Researcher: The target is a short-chain dehydrogenase from Thermodesulfobacteriota.

Target sequence: MKLENKVVVVTGANGGIGEVLVKALLDKGAAKVYAAARTTAAVAELVQQHGGRVVAVQLDITDPSSVAAAAEQCRDLDLLINNAGVNRCAWFMAPTAMESAREEMEVNYFGTLGMCRAFAPLLASRGGGAIVNVCSIIGLVNLPVNGTYCASKAAGHSLLQGLRAELAARNILVVGVYPGPVDTKMTAGQEMPKTTPDQVAAAIVRGLENGDEDIFPDPMSQGVHLGLEKNPKQVEKEFAAMIPG

Starting minibinder sequence: MTIEEFRLYMLMVRFIMKDTKGMSKETRKNWAKKIQKAAEIGKLAKVFKEMKDYAEKNEDKLSEKGRKEGEELIKYYEENKEKLDKLIKKEE

Computed backbone of the complex, before any changes:
Amino acid sequence: MKLENKVVVVTGANGGIGEVLVKALLDKGAAKVYAAARTTAAVAELVQQHGGRVVAVQLDITDPSSVAAAAEQCRDLDLLINNAGVNRCAWFMAPTAMESAREEMEVNYFGTLGMCRAFAPLLASRGGGAIVNVCSIIGLVNLPVNGTYCASKAAGHSLLQGLRAELAARNILVVGVYPGPVDTKMTAGQEMPKTTPDQVAAAIVRGLENGDEDIFPDPMSQGVHLGLEKNPKQVEKEFAAMIPG
Amino acid sequence: MTIEEFRLYMLMVRFIMKDTKGMSKETRKNWAKKIQKAAEIGKLAKVFKEMKDYAEKNEDKLSEKGRKEGEELIKYYEENKEKLDKLIKKEE
């Protein structure tokens, strides 16, 4: 998809990858970006910086009424980017595991599914478009320190495979993005190699322009993808070995 | 990134993640940045050798789990010495 003159909806636009992605889309000639966040105040600076090309949208992706209102407001979209997500950093056997798992599934899986269900018909009625889901490389292999989060991102990966098949006849490109660790507030305090939000945003833009179905934007995600093609059990064991001592 | 580079990357990340009580937080942070940069510019073999040398020189300062991962780095380097030395030379 060429981004020039496109109308884009970005969820979770108020920081991390989302904020940088809004800027990258405008730099590629997007006509308008709907910057969606739980509060319009969270994206006010983004709106100020870009004049009428950025429009704030109040959106809680876990609230069906909020999603319906956003779909009505953003009917002119060409591209949906599902970037909103949460990571509670819970092990499966942690005392908080059930609560963390439920919250992560509600946002990362059910919220994303609800967005796709509301927006895919709008894209189809316009003759097609694209849906991008920001997954995670640890949706393809489990990192136990974030166990419940990984499960929610695995669900999102499966969702994209199914949607790609269902929406192919409607000229809708369905794209998965599988970052490794990204230098954001979500990963603050983690002493591990991290890529920048700018690199992830640039990779998403390139992948969209190329018509890519899967995007691995950083060294870890590229390495894991290659390893999973060769020996998925070995990759599982490598991630198991990353448990802190 | 190649399969060989991914192997070096994972061994190094495991090392800094496993030694939570030996290495200082600042030392782990510095290694993480060095690994990331090396992965981006294709110098992972050079940084791997530097980390292997660090693990050899600092064995008494590592935790038990850090020492075990350091031994894996050293073993991998020695088992693959000619290949890795050639790759290091190619990287610079």

Modeller: Every structure and outcome here is a computed prediction, and none has been confirmed by experiment.

Researcher: Binder residue R67, in helix 4, has no lasting contact with the target. Does R67K raise predicted binding?

Modeller: It doesn't; predicted binding is about flat. Lysine keeps the positive charge and also stays clear of the target, so the interface probably sees little difference. The starting design remains our reference.

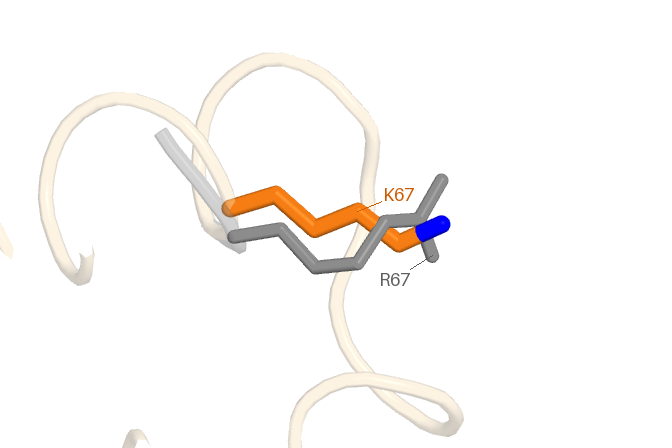
R67K, with no target residue near enough to draw; close-ups show the old side chain in gray, the new one in orange and target residues in blue. These views use one predicted model apiece and draw its polar contacts as dashes; the discussion ignores those that don't recur across predictions.

Researcher: Binder Y9, in helix 1, rests against target P193 and M220, while K46 in helix 3 makes no stable contact. Is Y9L together with K46E expected to increase affinity?

Modeller: Yes, an increase is expected, and this variant becomes the reference. L9 keeps only M220, but binder F6 gains target G227 and binder V13 gains target M242. The smaller leucine may let helix 1 settle closer. E46 stays off the target, though neither swap can take the credit alone.

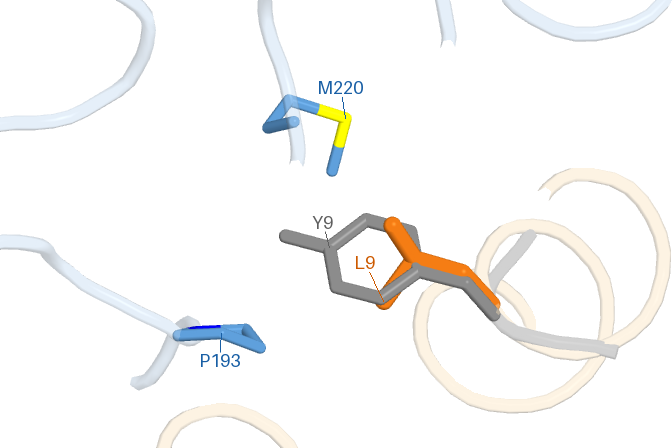
Y9L with target residues P193 and M220.

Researcher: Binder T20 sits in the loop after helix 1, without a consistent target contact. Would a T20P variant lose grip?

Modeller: No, its predicted grip stays about the same. Proline just grazes target G245, and stiffening the loop seems to bring no net benefit. The reference keeps threonine.

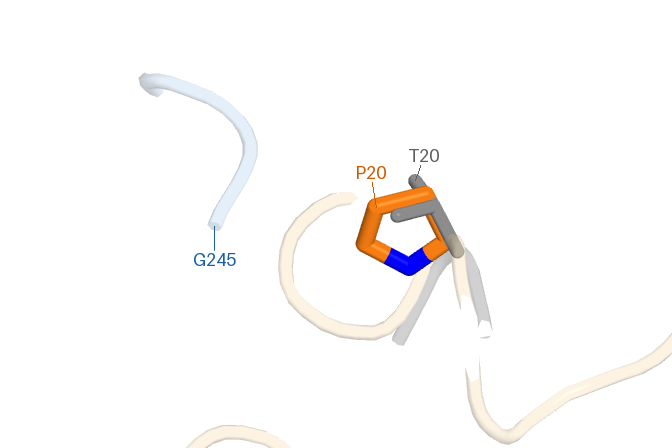
T20P with target residue G245.

Researcher: Binder K65, in helix 4, lies against G245, the last residue of the target chain. Can K65F be regarded as beneficial?

Modeller: Yes, it is predicted to be beneficial, and F65 joins the reference. The ring also lies against G245, while binder K18 stops pressing on target I243. Glycine leaves its backbone exposed, and a flat ring may cover that better than a flexible lysine.

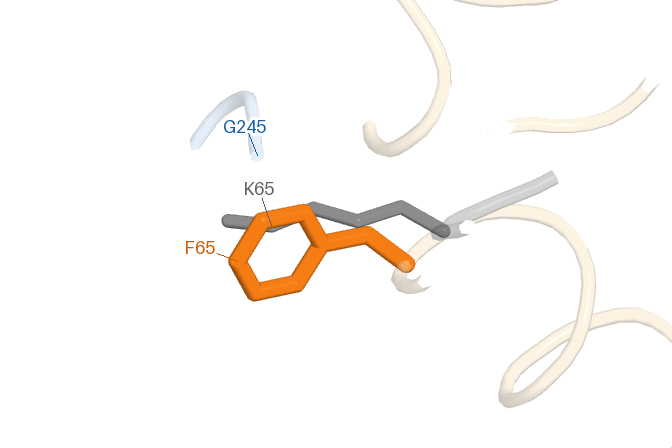
K65F with target residue G245.

Researcher: Binder I3, in helix 1, touches target L226 and K230. Binder Q36, in helix 2, touches target P193 and K194 and hydrogen-bonds to the K194 backbone. Does combining I3V and Q36R raise predicted binding?

Modeller: It doesn't; it lowers it sharply, so both swaps are dropped. The new residues keep the same partners, hydrogen bond included, which leaves the loss unexplained by contacts. Valine offers less nonpolar surface and arginine brings positive charge near K194, but their effects can't be separated.

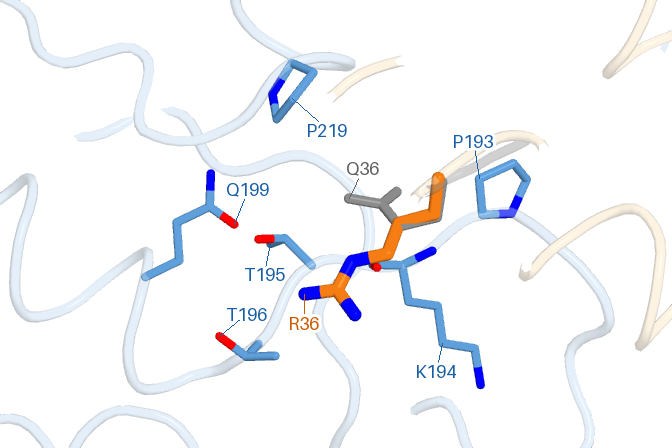
Q36R with target residues including P193, K194 and T195.

Researcher: Is Q36N on its own, shortening that same partner of target P193 and K194, expected to increase affinity?

Modeller: No; a decrease is expected, and Q36 stays. Asparagine preserves the backbone hydrogen bond and the P193 contact but no longer nestles against K194. Glutamine's extra carbon probably gives it the reach to do all three.

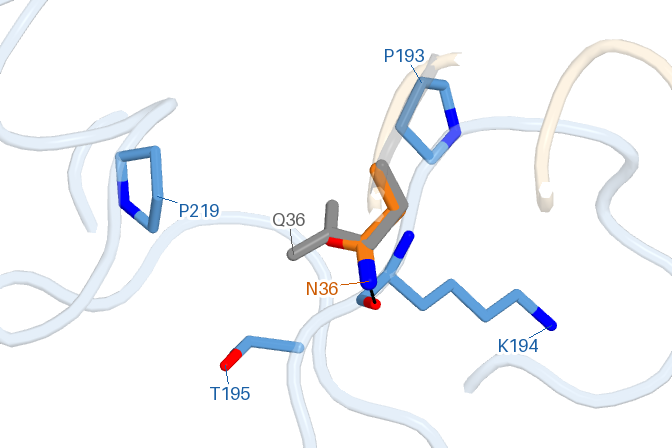
Q36N with target residues P193, K194, T195 and P219.

Researcher: Binder M10, in helix 1, fits against target M220, E238 and M242. Would an M10R variant lose grip?

Modeller: Yes, its predicted grip loosens greatly, so the reference keeps M10. Arginine forms a salt bridge with E238 but gives up both methionines. Binder R7 loses its own bridge to E238, and binder F6 loses target G227. The swap apparently trades good nonpolar packing for a charge pairing that R7 already supplied.

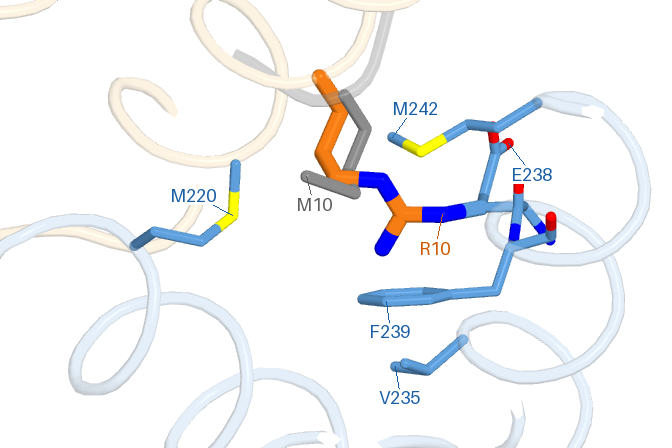
M10R with target residues M220, V235, E238, F239 and M242.

Researcher: Further along helix 1, binder M17 meets target M192 and M242. Can M17E be regarded as beneficial?

Modeller: No, it is predicted to be detrimental and isn't kept. Glutamate only brushes target E191, M192, M242 and P244. A carboxylate is likely a poor partner for two methionines, and the nearby E191 may repel it.

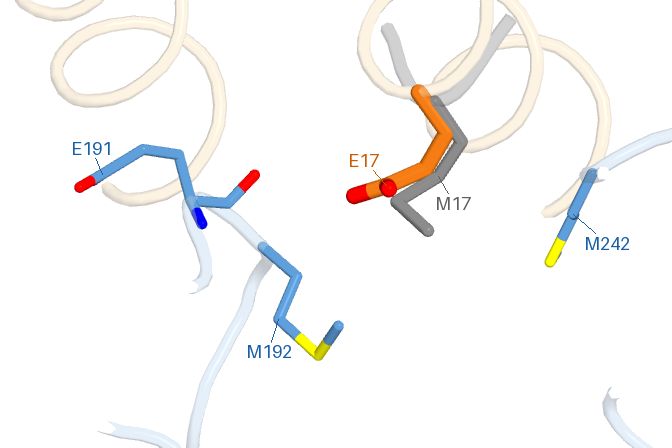
M17E with target residues E191, M192 and M242.

Researcher: Binder F6, in helix 1, covers target G223, V224, G227 and V235. Say whether F6I raises predicted binding.

Modeller: It doesn't; it lowers it steeply, and F6 stays. Isoleucine reaches only G223 and L226, and binder M10 loses target M220. The two glycines leave a shallow hollow on the target helix, which a broad ring probably fills far better than a short, branched side chain.

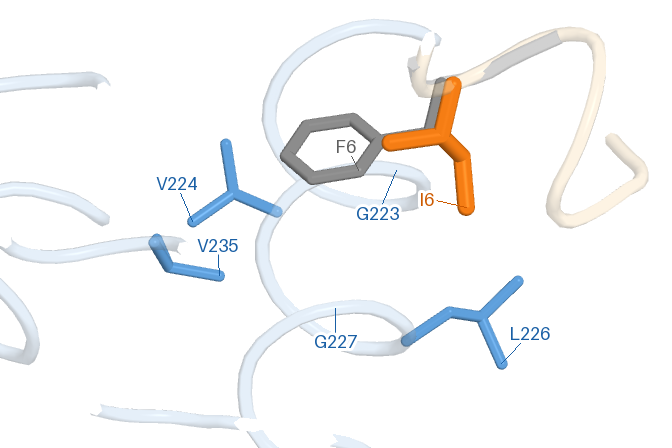
F6I with target residues G223, V224, L226, G227 and V235.

Researcher: Binder I35, in helix 2, leans on target P193. Is I35M expected to increase affinity?

Modeller: No; a decrease is expected, so I35 remains. Methionine still meets P193, and binder K18 even regains its packing against target I243. The contacts don't account for the decline, though the stiffer isoleucine may support the proline ring better.

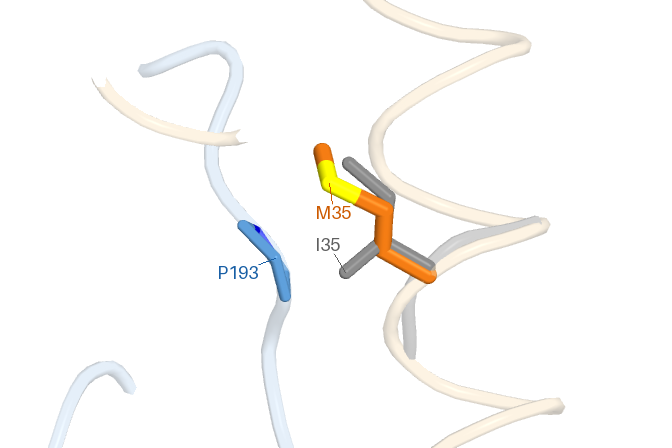
I35M with target residue P193.

Researcher: One turn along, binder A39 sits against target P219. Would an A39Q variant lose grip?

Modeller: Yes, its modelled grip is much looser, and we keep alanine. Glutamine touches the same proline and gains no other partner. I infer that the space suits a methyl group, and that a longer polar side chain crowds it.

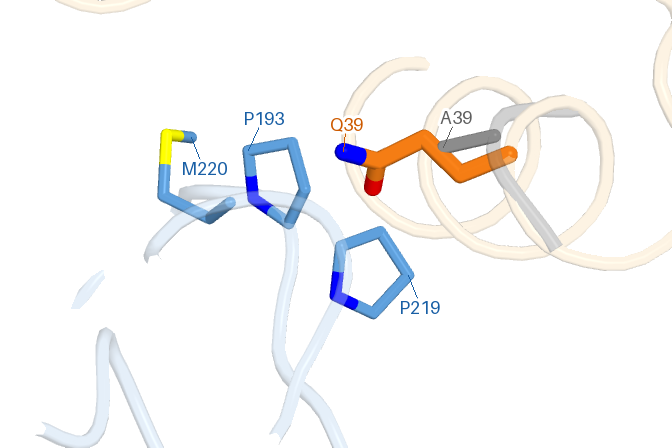
A39Q with target residues P193, P219 and M220.

Researcher: Binder K18, at the end of helix 1, hydrogen-bonds to the backbone of target I243, and its own backbone bonds to that of target G245. Can K18R be regarded as beneficial?

Modeller: No, it is predicted to be essentially inconsequential, and the reference is unchanged. Arginine makes both bonds too, so the two long, positive side chains appear interchangeable here.

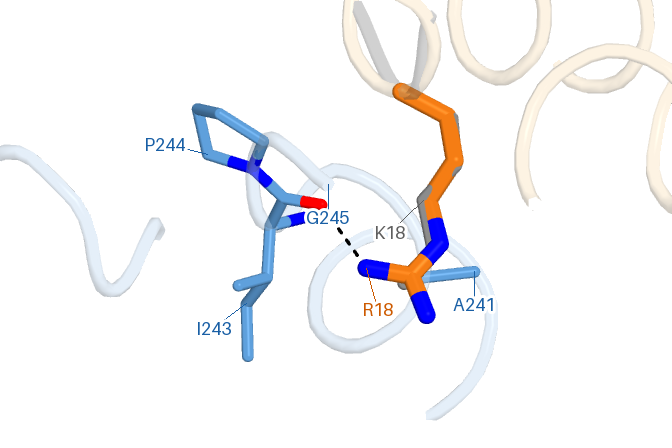
K18R with target residues A241, I243, P244 and G245.

Researcher: Binder E69, in helix 4, has no regular partner on the target. Does E69R raise predicted binding?

Modeller: It doesn't; it lowers it, so E69 stays. Arginine skims target A241, while the backbone bond between binder K18 and target G245 disappears. Reversing the charge may unsettle the binder where it holds the target's tail.

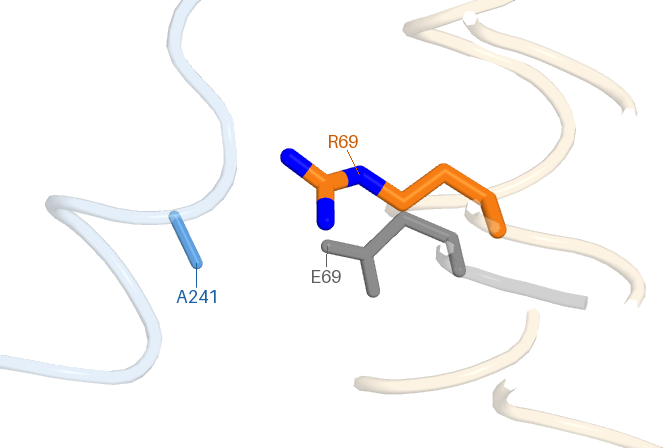
E69R with target residue A241.

Researcher: Back to binder K18, with its bonds to target I243 and G245. Is K18V expected to increase affinity?

Modeller: Yes, an increase is expected, and V18 enters the reference. The bond to I243 goes, while the backbone bond to G245 survives. The contacts alone don't explain the gain. Perhaps a compact nonpolar residue is cheaper to hold beside this tail than lysine or arginine, which must give up flexibility and surrounding water.

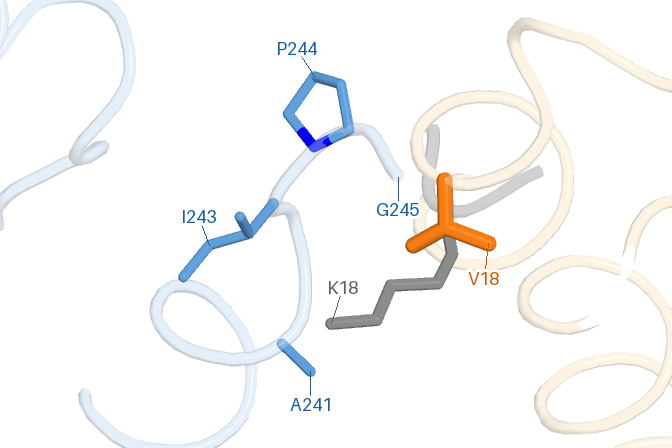
K18V with target residues A241, I243, P244 and G245.

Researcher: Binder I3 touches target L226 and K230, and binder V18 has its backbone bond to target G245. Would a variant with I3A and V18K lose grip?

Modeller: Yes, its predicted grip loosens, and neither swap is kept. Alanine hardly reaches K230 and loses L226, while lysine restores the I243 bond. Binder F6, M10 and R14 lose target V235, F239 and M242, respectively. Lysine has already fared worse than valine at 18, so how much the alanine costs is unclear.

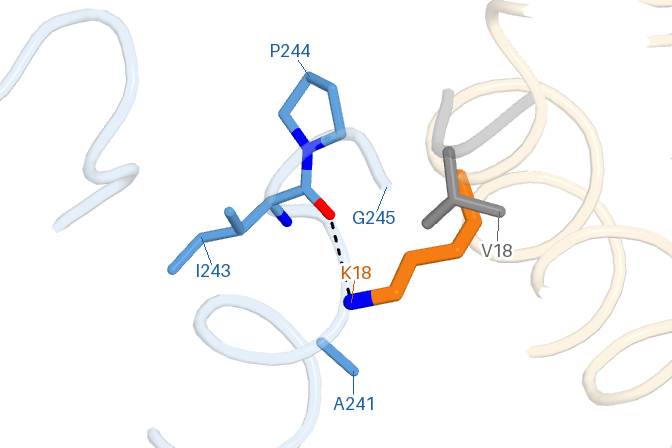
V18K with target residues A241, I243, P244 and G245.

Researcher: Binder V13, in helix 1, lies between target P193 and M242. Can V13F be regarded as beneficial?

Modeller: No, the prediction is that it is detrimental, so V13 stays. The ring adds target M192 and M220, and binder I16 and K21 pick up target P193 and G245. However, binder F6 loses target V235 and binder M17 loses M242. The extra bulk probably shifts helix 1 out of a better fit.

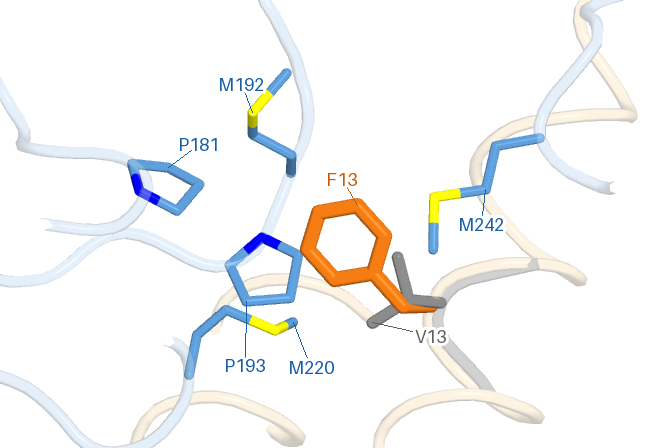
V13F with target residues P181, M192, P193, M220 and M242.

Researcher: Binder A32, in helix 2, is tucked against target M192 and P193. Say whether A32M raises predicted binding.

Modeller: It doesn't; it lowers it, and alanine is retained. Methionine adds target E191, which also forms a salt bridge with binder R28. But binder K25 loses E191, Q36 loses P193, and M10 loses target F239. A larger residue seems to displace the target loop from its seat on helix 2.

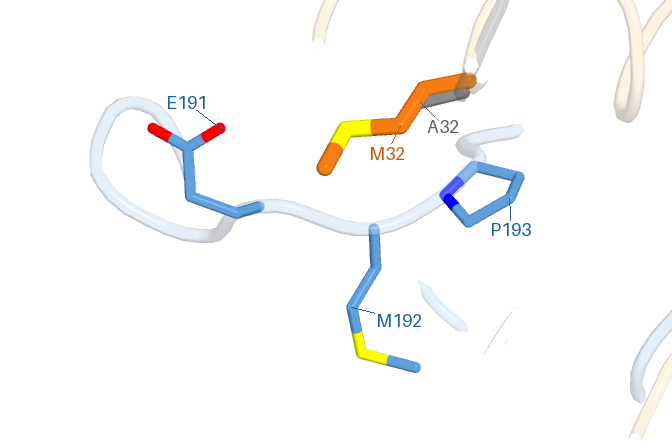
A32M with target residues E191, M192 and P193.

Researcher: Binder A32 meets target M192 and P193, while binder Q36 holds P193 and K194 with its hydrogen bond. Is A32V with Q36T expected to increase affinity?

Modeller: No; a decrease is expected, and the reference stands. Valine touches target E191 and M192 but misses P193. Threonine loses the hydrogen bond and only grazes P193 and K194, and binder K25 loses E191. Either swap could be responsible, since enlarging 32 and shortening 36 each hurt in earlier variants.

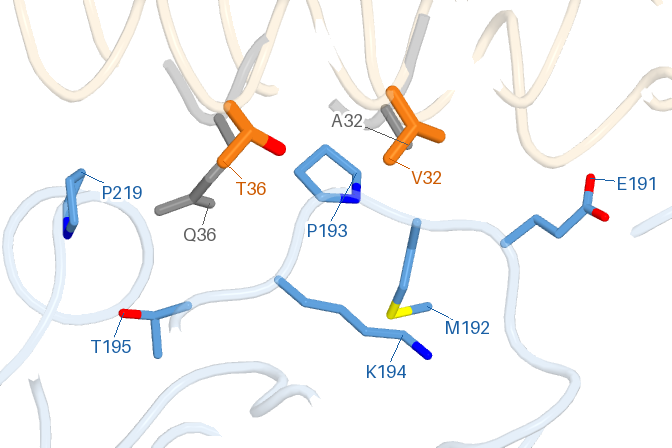
A32V and Q36T with target residues including E191, M192, P193 and K194.

Researcher: Which design comes out best overall?

Modeller: The one carrying Y9L, K18V, K46E and K65F. It is predicted to bind far better than the starting design, with a confidently modelled interface.

Final sequence: MTIEEFRLLMLMVRFIMVDTKGMSKETRKNWAKKIQKAAEIGKLAEVFKEMKDYAEKNEDKLSEFGRKEGEELIKYYEENKEKLDKLIKKEE

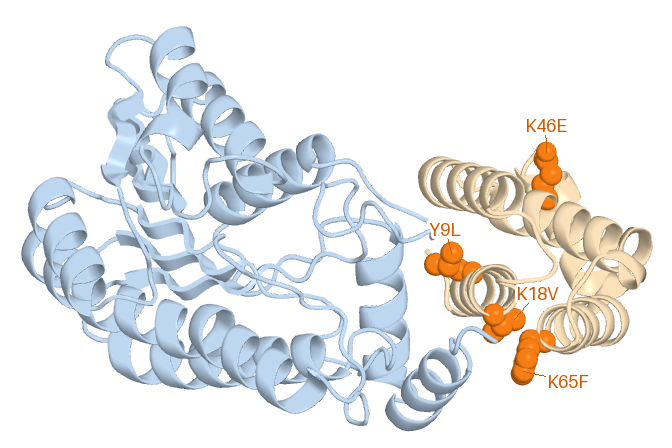
The final complex, with the target in pale blue, the binder in pale orange and the side chains that differ from the start as orange spheres.

Researcher: What does this target want from a binder?

Modeller: The predictions favor a closely fitted nonpolar face on binder helix 1. That means an aromatic ring at 6 over target G223 and G227, methionines at 10 and 17 against target M242, and a compact valine at 13. I3 and L9 belong to this face, though neither is varied alone. At its edge, binder R7 and R14 pair with target E238.

On helix 2, they favor alanines at 32 and 39, isoleucine at 35 against target P193, and glutamine at 36 to reach the target's K194 backbone. Around the target's terminal G245, they prefer valine at binder position 18 and phenylalanine at 65 to lysine, with E69 left in place.

They disfavor charge at 10 or 17, extra bulk at 13, 32 or 39, and smaller side chains at 6 or 36. An added contact or salt bridge is a poor guide when it comes at the expense of the packing around it.